# Editing a minibinder against a DUF302 domain protein

The surface covered by the binder lay mainly along the C-terminal helix of a DUF302 domain-containing protein from Paracoccaceae, where small and hydrophobic residues sit among lysines. It extended to a strand at one end and neighbouring helices at the other. The 76-residue minibinder met it with its first and third helices.

Target sequence: MFKFALAAAISLAATLANAEIIKVASPYSVAESLDRLTGVVEGAGAKVFARVEHAKGAKMINEELDPMALLIFGKPEVGTPAMQMNPLAGLVLPARVLAYQDADGKVWLAYENPADMLAPYDIPADAPIVMKLTKVLGALTGKAVAE

Starting binder: SDDEGFTPHQRQMRRIIRQLYAQLAPDASSKNRRKMTRLHDEAIINGNVTKELVSEFLDLAVKLALMTPAEDAAED

All structures and outcomes here were predicted by computation, and none was measured. Each step edited the working design, the best binder so far, and was compared with it.

## Step 1: Gln12Trp

Gln12, in the binder's first helix, lay against the target's Val24 and Ala25 and hydrogen-bonded to the Ala25 backbone. With tryptophan there, the design ranked far worse. The ring touched the target's Ala25 and Trp108 but lacked the hydrogen bond; its rigid bulk probably suited this strand poorly.

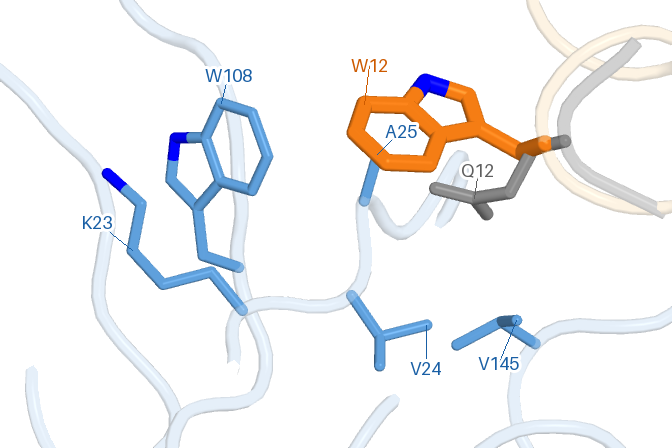
Gln12Trp near the target's Val24, Ala25 and Trp108, with the old side chain gray, the new one orange and target residues blue. Only one of the repeated predictions is pictured each time, with dashes for its possible hydrogen bonds; a bond that most other predictions lack is treated as absent in the text.

## Step 2: Val62Tyr

In the third helix, Val62 rested on the target's Ala139, Leu140 and Lys143. The tyrosine variant scored far below the working design. It could not be placed reliably on the target, suggesting too little room for a large ring.

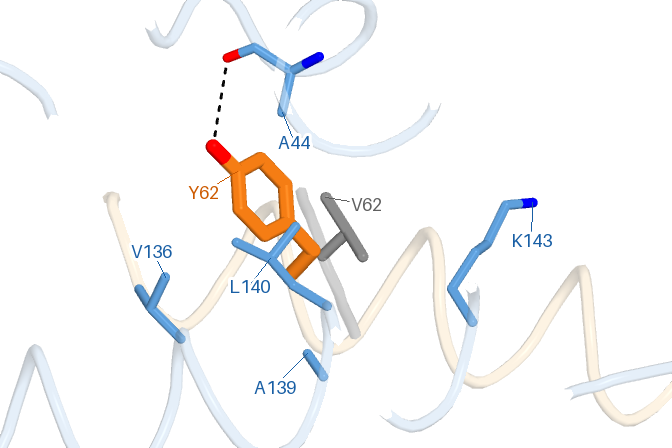
Val62Tyr with the target's Ala139, Leu140 and Lys143.

## Step 3: Leu58Asp

A turn earlier, Leu58 covered the target's Gly142 and Lys143. Aspartate left the ranking about the same, and leucine stayed. Asp58 touched only Lys143, whose positive charge may have offset the lost packing. The hydrogen bonds from binder Ala65 and Met67 to the target's Lys132 also disappeared, without evident cost.

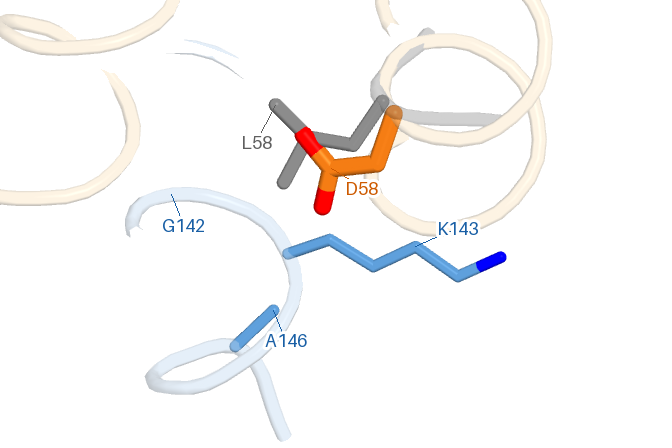
Leu58Asp beside the target's Gly142 and Lys143.

## Step 4: Asp27Asn

The first helix's Asp27 formed a salt bridge with the target's Lys135. On replacement with asparagine, the modelled interaction got weaker. The neutral amide kept no lasting contact despite its similar shape, so the charge probably mattered.

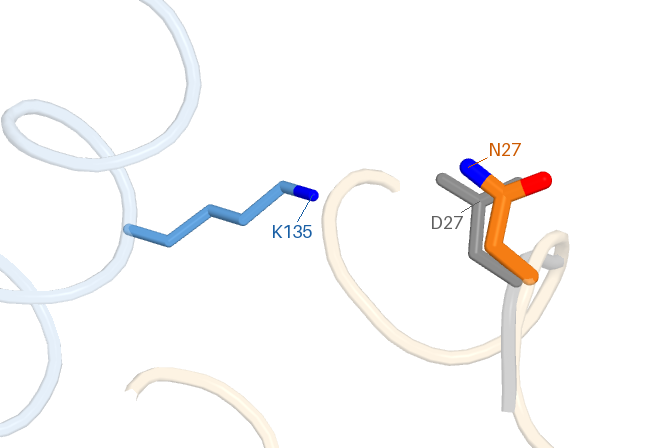
Asp27Asn and the target's Lys135.

## Step 5: Ala65Ile

Ala65, late in the third helix, touched the target's Lys135 and Val136 and made a backbone hydrogen bond to Lys132. Isoleucine ranked worse. It kept the packing but not the bond, while binder Ile16 and Leu20 left the target's Gly142 and Gly138. The larger side chain may have nudged the binder out of position.

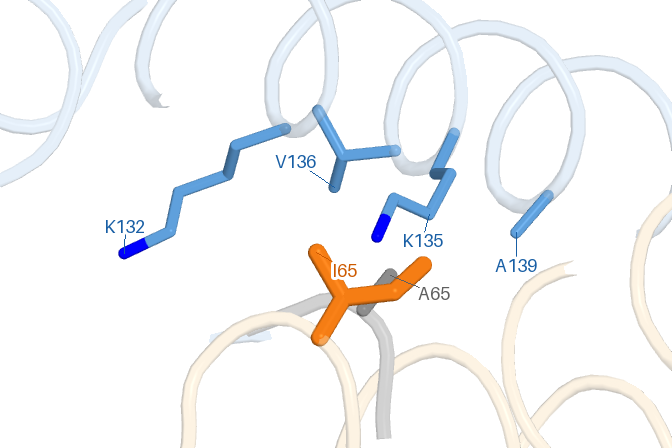
Ala65Ile among the target's Lys132, Lys135 and Val136.

## Step 6: His9Asn

His9, early in the first helix, leaned on the target's Pro27 and Glu147. The modelled interface deteriorated sharply with asparagine. No dependable binding arrangement emerged, perhaps because a small amide could not replace the ring's flat packing surface.

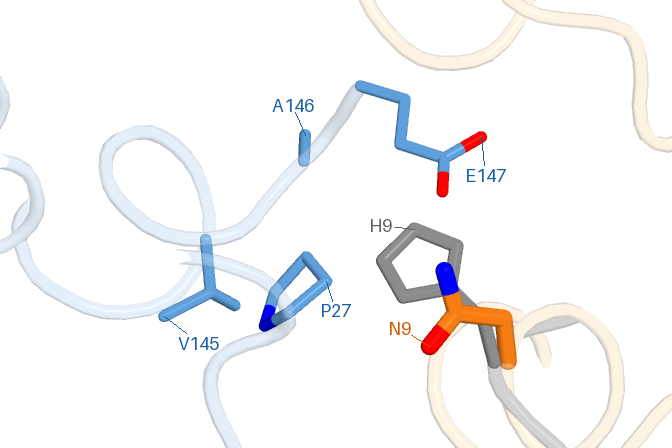
His9Asn, overlaid on the earlier design's pose, near the target's Pro27 and Glu147.

## Step 7: Ala61Ile and Leu66Gln

In the third helix, Ala61 grazed the target's Ala139, while Leu66 contacted Ala44 and Val136 and made a backbone hydrogen bond to Lys132. Together, the edits ranked far worse. The binder's placement became uncertain. Crowding at 61 or a polar group against the hydrophobic patch at 66 could have been responsible.

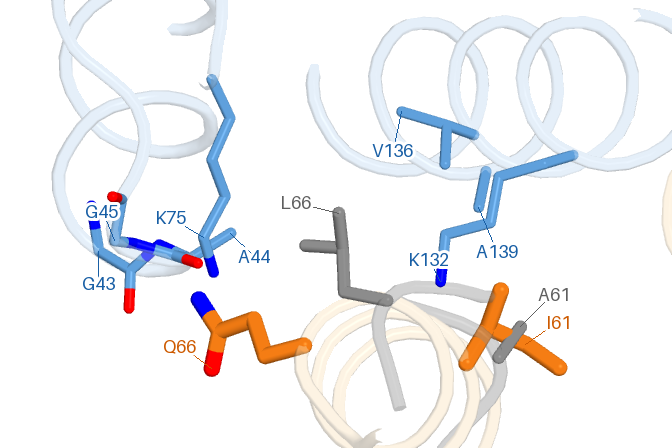
Ala61Ile and Leu66Gln, overlaid on the earlier design's pose, with the target's Ala44, Val136 and Ala139.

## Step 8: His9Val and Met13Phe

These first-helix edits replaced His9, which met the target's Pro27 and Glu147, and Met13, which met Ala146. The pair scored far below the working design. Phe13 added the target's Val145, but Val9 had no persistent contact and binder Ile16 left Gly142. Losing the histidine plausibly hurt, as in step 6, though phenylalanine may have contributed.

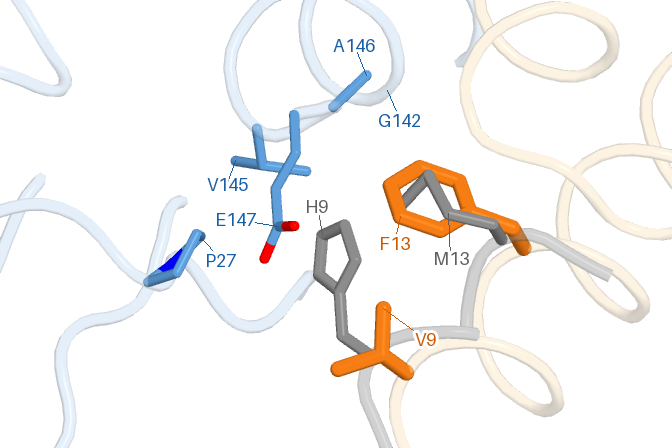
His9Val and Met13Phe near the target's Pro27, Val145, Ala146 and Glu147.

## Step 9: Leu58Tyr

The leucine over the target's Gly142 and Lys143 next became tyrosine. This design ranked far worse. Its position on the target was unresolved; since aspartate had been tolerated, size was a likelier problem than polarity.

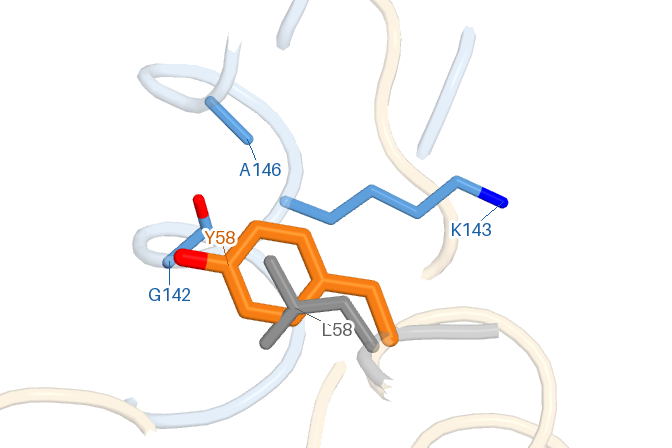
Leu58Tyr, overlaid on the earlier design's pose, by the target's Gly142 and Lys143.

## Step 10: Ala65Asp and Leu66Trp

Binder Ala65 and Leu66 both touched the target's Val136 and bonded through their backbones to Lys132. With aspartate and tryptophan, the modelled interaction got weaker. Asp65 kept alanine's contacts, and Trp66 reached the target's Lys75 and Val78 and hydrogen-bonded to the Ala44 backbone. However, Trp66 lacked the Lys132 bond, and binder Ile16 left Gly142. Either edit may have shifted the binder.

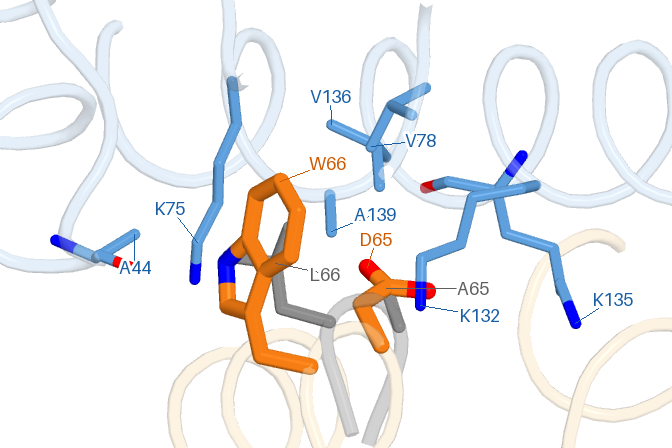
Ala65Asp and Leu66Trp with the target's Ala44, Lys75, Val78, Lys132 and Val136.

## Step 11: Leu66Phe

Here the edit was confined to Leu66, which lay on the target's Ala44 and Val136. The modelled interface improved, and this became the working design. Phe66 preserved those contacts and the backbone bond to Lys132, and added the target's Lys75, Val78 and Leu140. The ring apparently filled a largely hydrophobic hollow more completely without disturbing its neighbours.

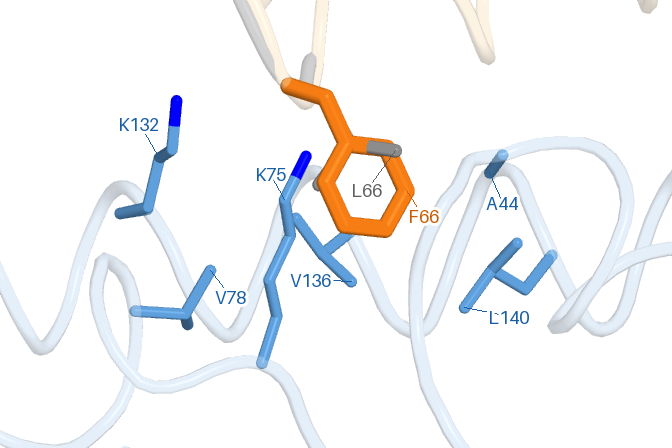
Leu66Phe among the target's Ala44, Lys75, Val78, Val136 and Leu140.

## Step 12: Leu20Phe

In the first helix, Leu20 sat on the target's Gly138 and Ala139. Phenylalanine scored far below the new working design. It touched Lys135 instead of Gly138, and the binder lost its Asp27 salt bridge and the Lys132 bonds of Ala65 and Met67. This flat stretch of target helix probably fitted leucine's shape better.

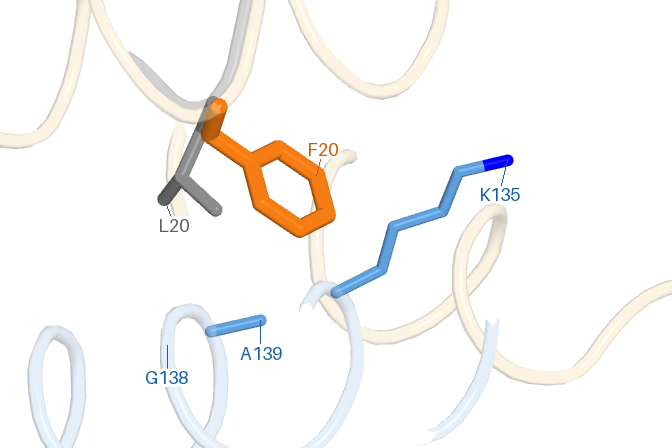
Leu20Phe against the target's Lys135, Gly138 and Ala139.

## Step 13: Leu20Ile and Met67Tyr

Leu20, on the target's Gly138 and Ala139, was edited together with Met67, a loop residue whose backbone bonded to the target's Lys132. The result ranked far worse. Both new residues only brushed their partners, and binder Ala65 lost its Lys132 bond. Isoleucine's earlier branching may have spoiled the fit, but neither edit was tested alone.

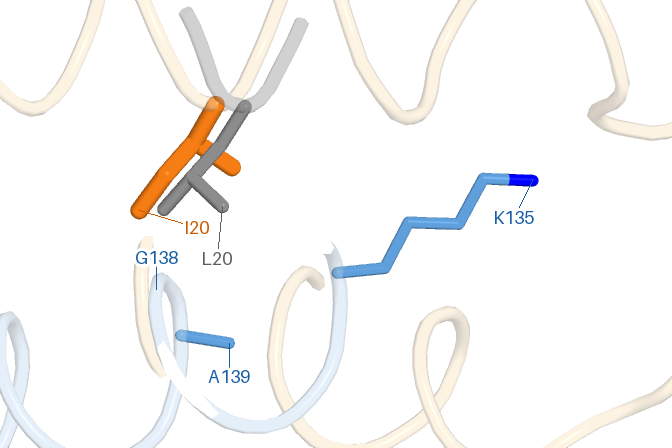
Leu20Ile with the target's Lys135, Gly138 and Ala139.

## Step 14: Gln12Arg

Arginine replaced the glutamine that met the target's Val24 and Ala25. The ranking hardly moved, so glutamine remained. Arg12 touched Ala25 and Pro27, while binder His9 shifted from Pro27 to Ala146. The hydrogen bond to Ala25 thus seemed dispensable, and a flexible chain could apparently settle where tryptophan could not.

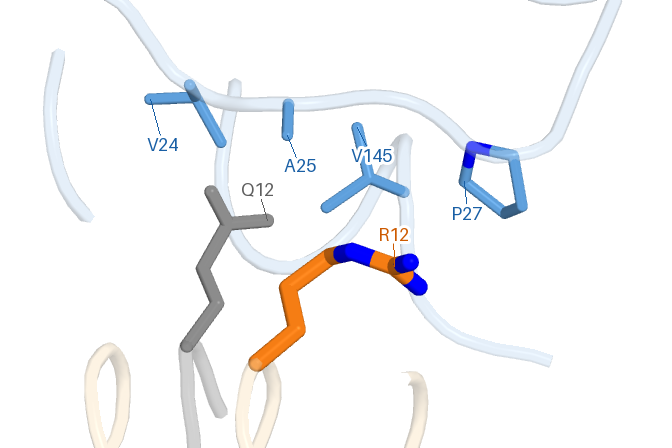
Gln12Arg near the target's Val24, Ala25 and Pro27.

## Step 15: Ile45Glu and Asp72Gln

Neither Ile45, in the binder's second helix, nor Asp72, in its fourth, made sustained contact with the target. The double edit ranked better and was carried forward. The new residues also stayed off the target, so contacts did not explain the gain. An effect on the binder's own fold was possible, from either edit or both.

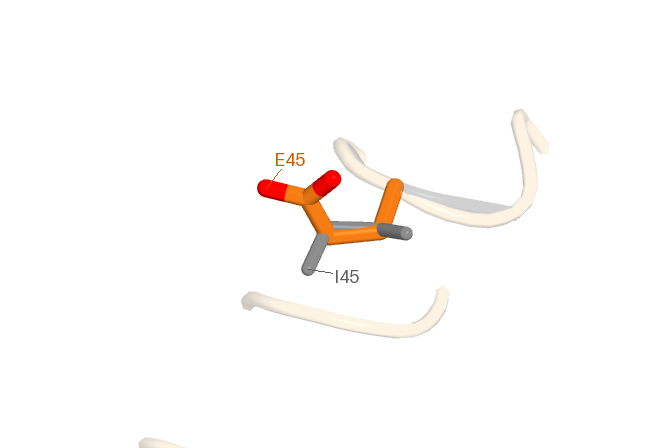
Ile45Glu, with no target residue near enough to be drawn.

## Step 16: Leu58Pro

Proline took the place of the leucine on the target's Gly142 and Lys143. The modelled interface deteriorated severely. No trustworthy placement was found, probably because proline, which lacks a backbone NH, distorted the binder's third helix.

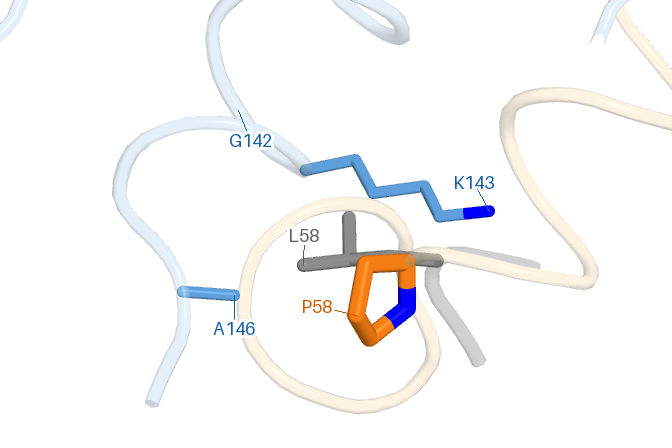
Leu58Pro beside the target's Gly142 and Lys143.

## Step 17: Gln23Glu

Gln23, in the first helix, only skimmed the target's Thr134 and Lys135. Glutamate scored level with the working design and was not kept. It packed against Lys135 without forming a salt bridge, perhaps adding little because binder Asp27 already paired with that lysine.

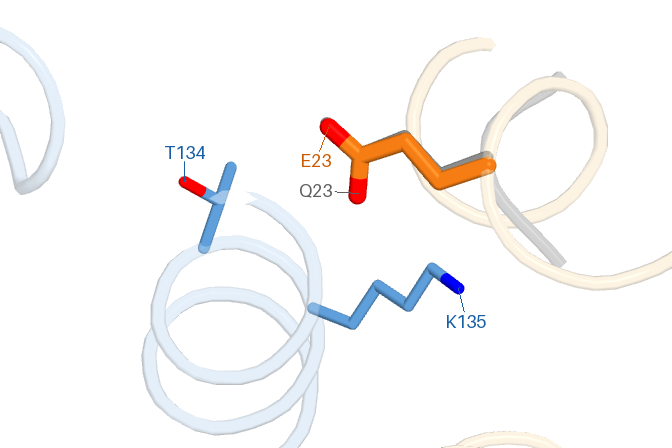
Gln23Glu by the target's Thr134 and Lys135.

## Step 18: Ala73Glu

The fourth helix's Ala73 had no regular partner on the target. With glutamate, the ranking was essentially unchanged, and alanine was retained. Glu73 likewise stayed clear of the target, which probably explained the tolerance, although binder Ala65 and Met67 lost their bonds to the target's Lys132.

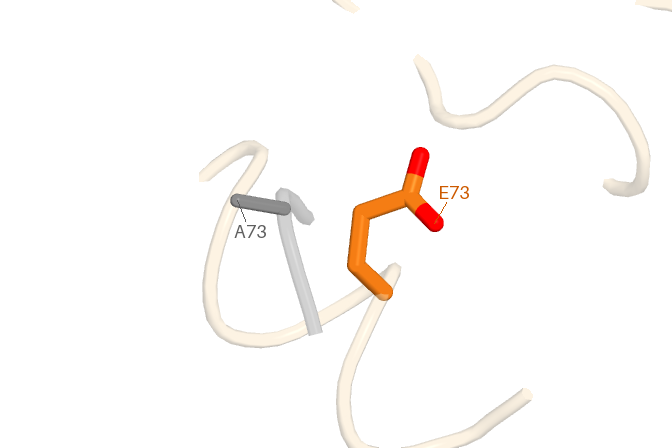
Ala73Glu, with no target residue within drawing range.

## Step 19: Ala65Val

The alanine against the target's Lys135 and Val136, its backbone bonded to Lys132, became valine. The variant ranked about the same and was not adopted. Val65 added the target's Ala139 and binder Val62 reached Val40, but binder residues 65 to 67 lost their Lys132 bonds. Gains and losses may have cancelled, with valine easier to accommodate than isoleucine.

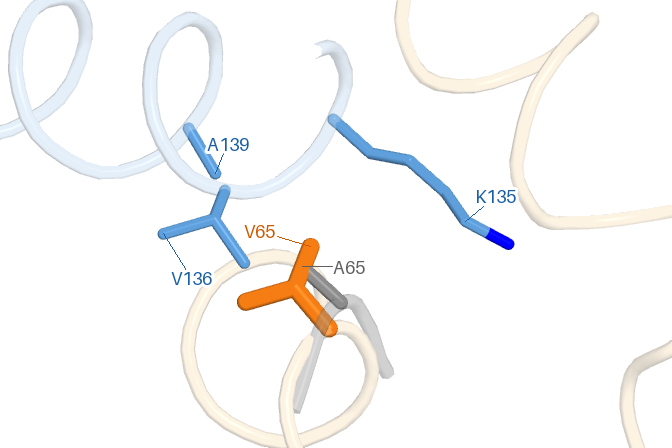
Ala65Val with the target's Lys135, Val136 and Ala139.

## The final design

The best design, reached in step 15, carried Ile45Glu, Leu66Phe and Asp72Gln. It ranked far better than the start, and its interface was predicted with confidence.

Final binder: SDDEGFTPHQRQMRRIIRQLYAQLAPDASSKNRRKMTRLHDEAIENGNVTKELVSEFLDLAVKLAFMTPAEQAAED

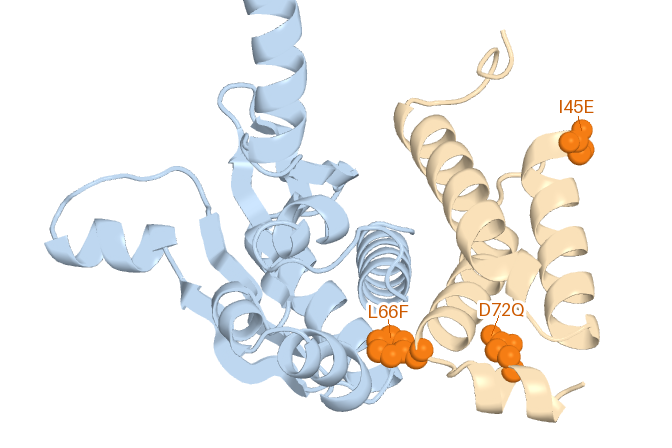
The final complex, with the target pale blue, the binder pale orange and side chains that differ from the start as orange spheres.

## What this target wants from a binder

The predictions favored closely fitted aliphatic side chains along the target's C-terminal helix: binder Leu20 over Gly138 and Ala139, Val62 over Ala139 and Leu140, and a small residue at 65. The hollow around the target's Ala44, Val78 and Val136 preferred phenylalanine to leucine at binder position 66.

At the edges, they favored binder His9 against the target's Pro27, a flexible polar residue at 12, and negative charge at 27 facing the target's Lys135. Binder Asp59 also paired with the target's Lys143, but was never varied. Backbone bonds to the target's Lys132 could be lost without penalty.

The predictions argued against bulky rings at binder positions 12, 20, 58 and 62, proline at 58, and isoleucine at 65. Extra contacts were generally unrewarded when they came at the expense of the surrounding fit.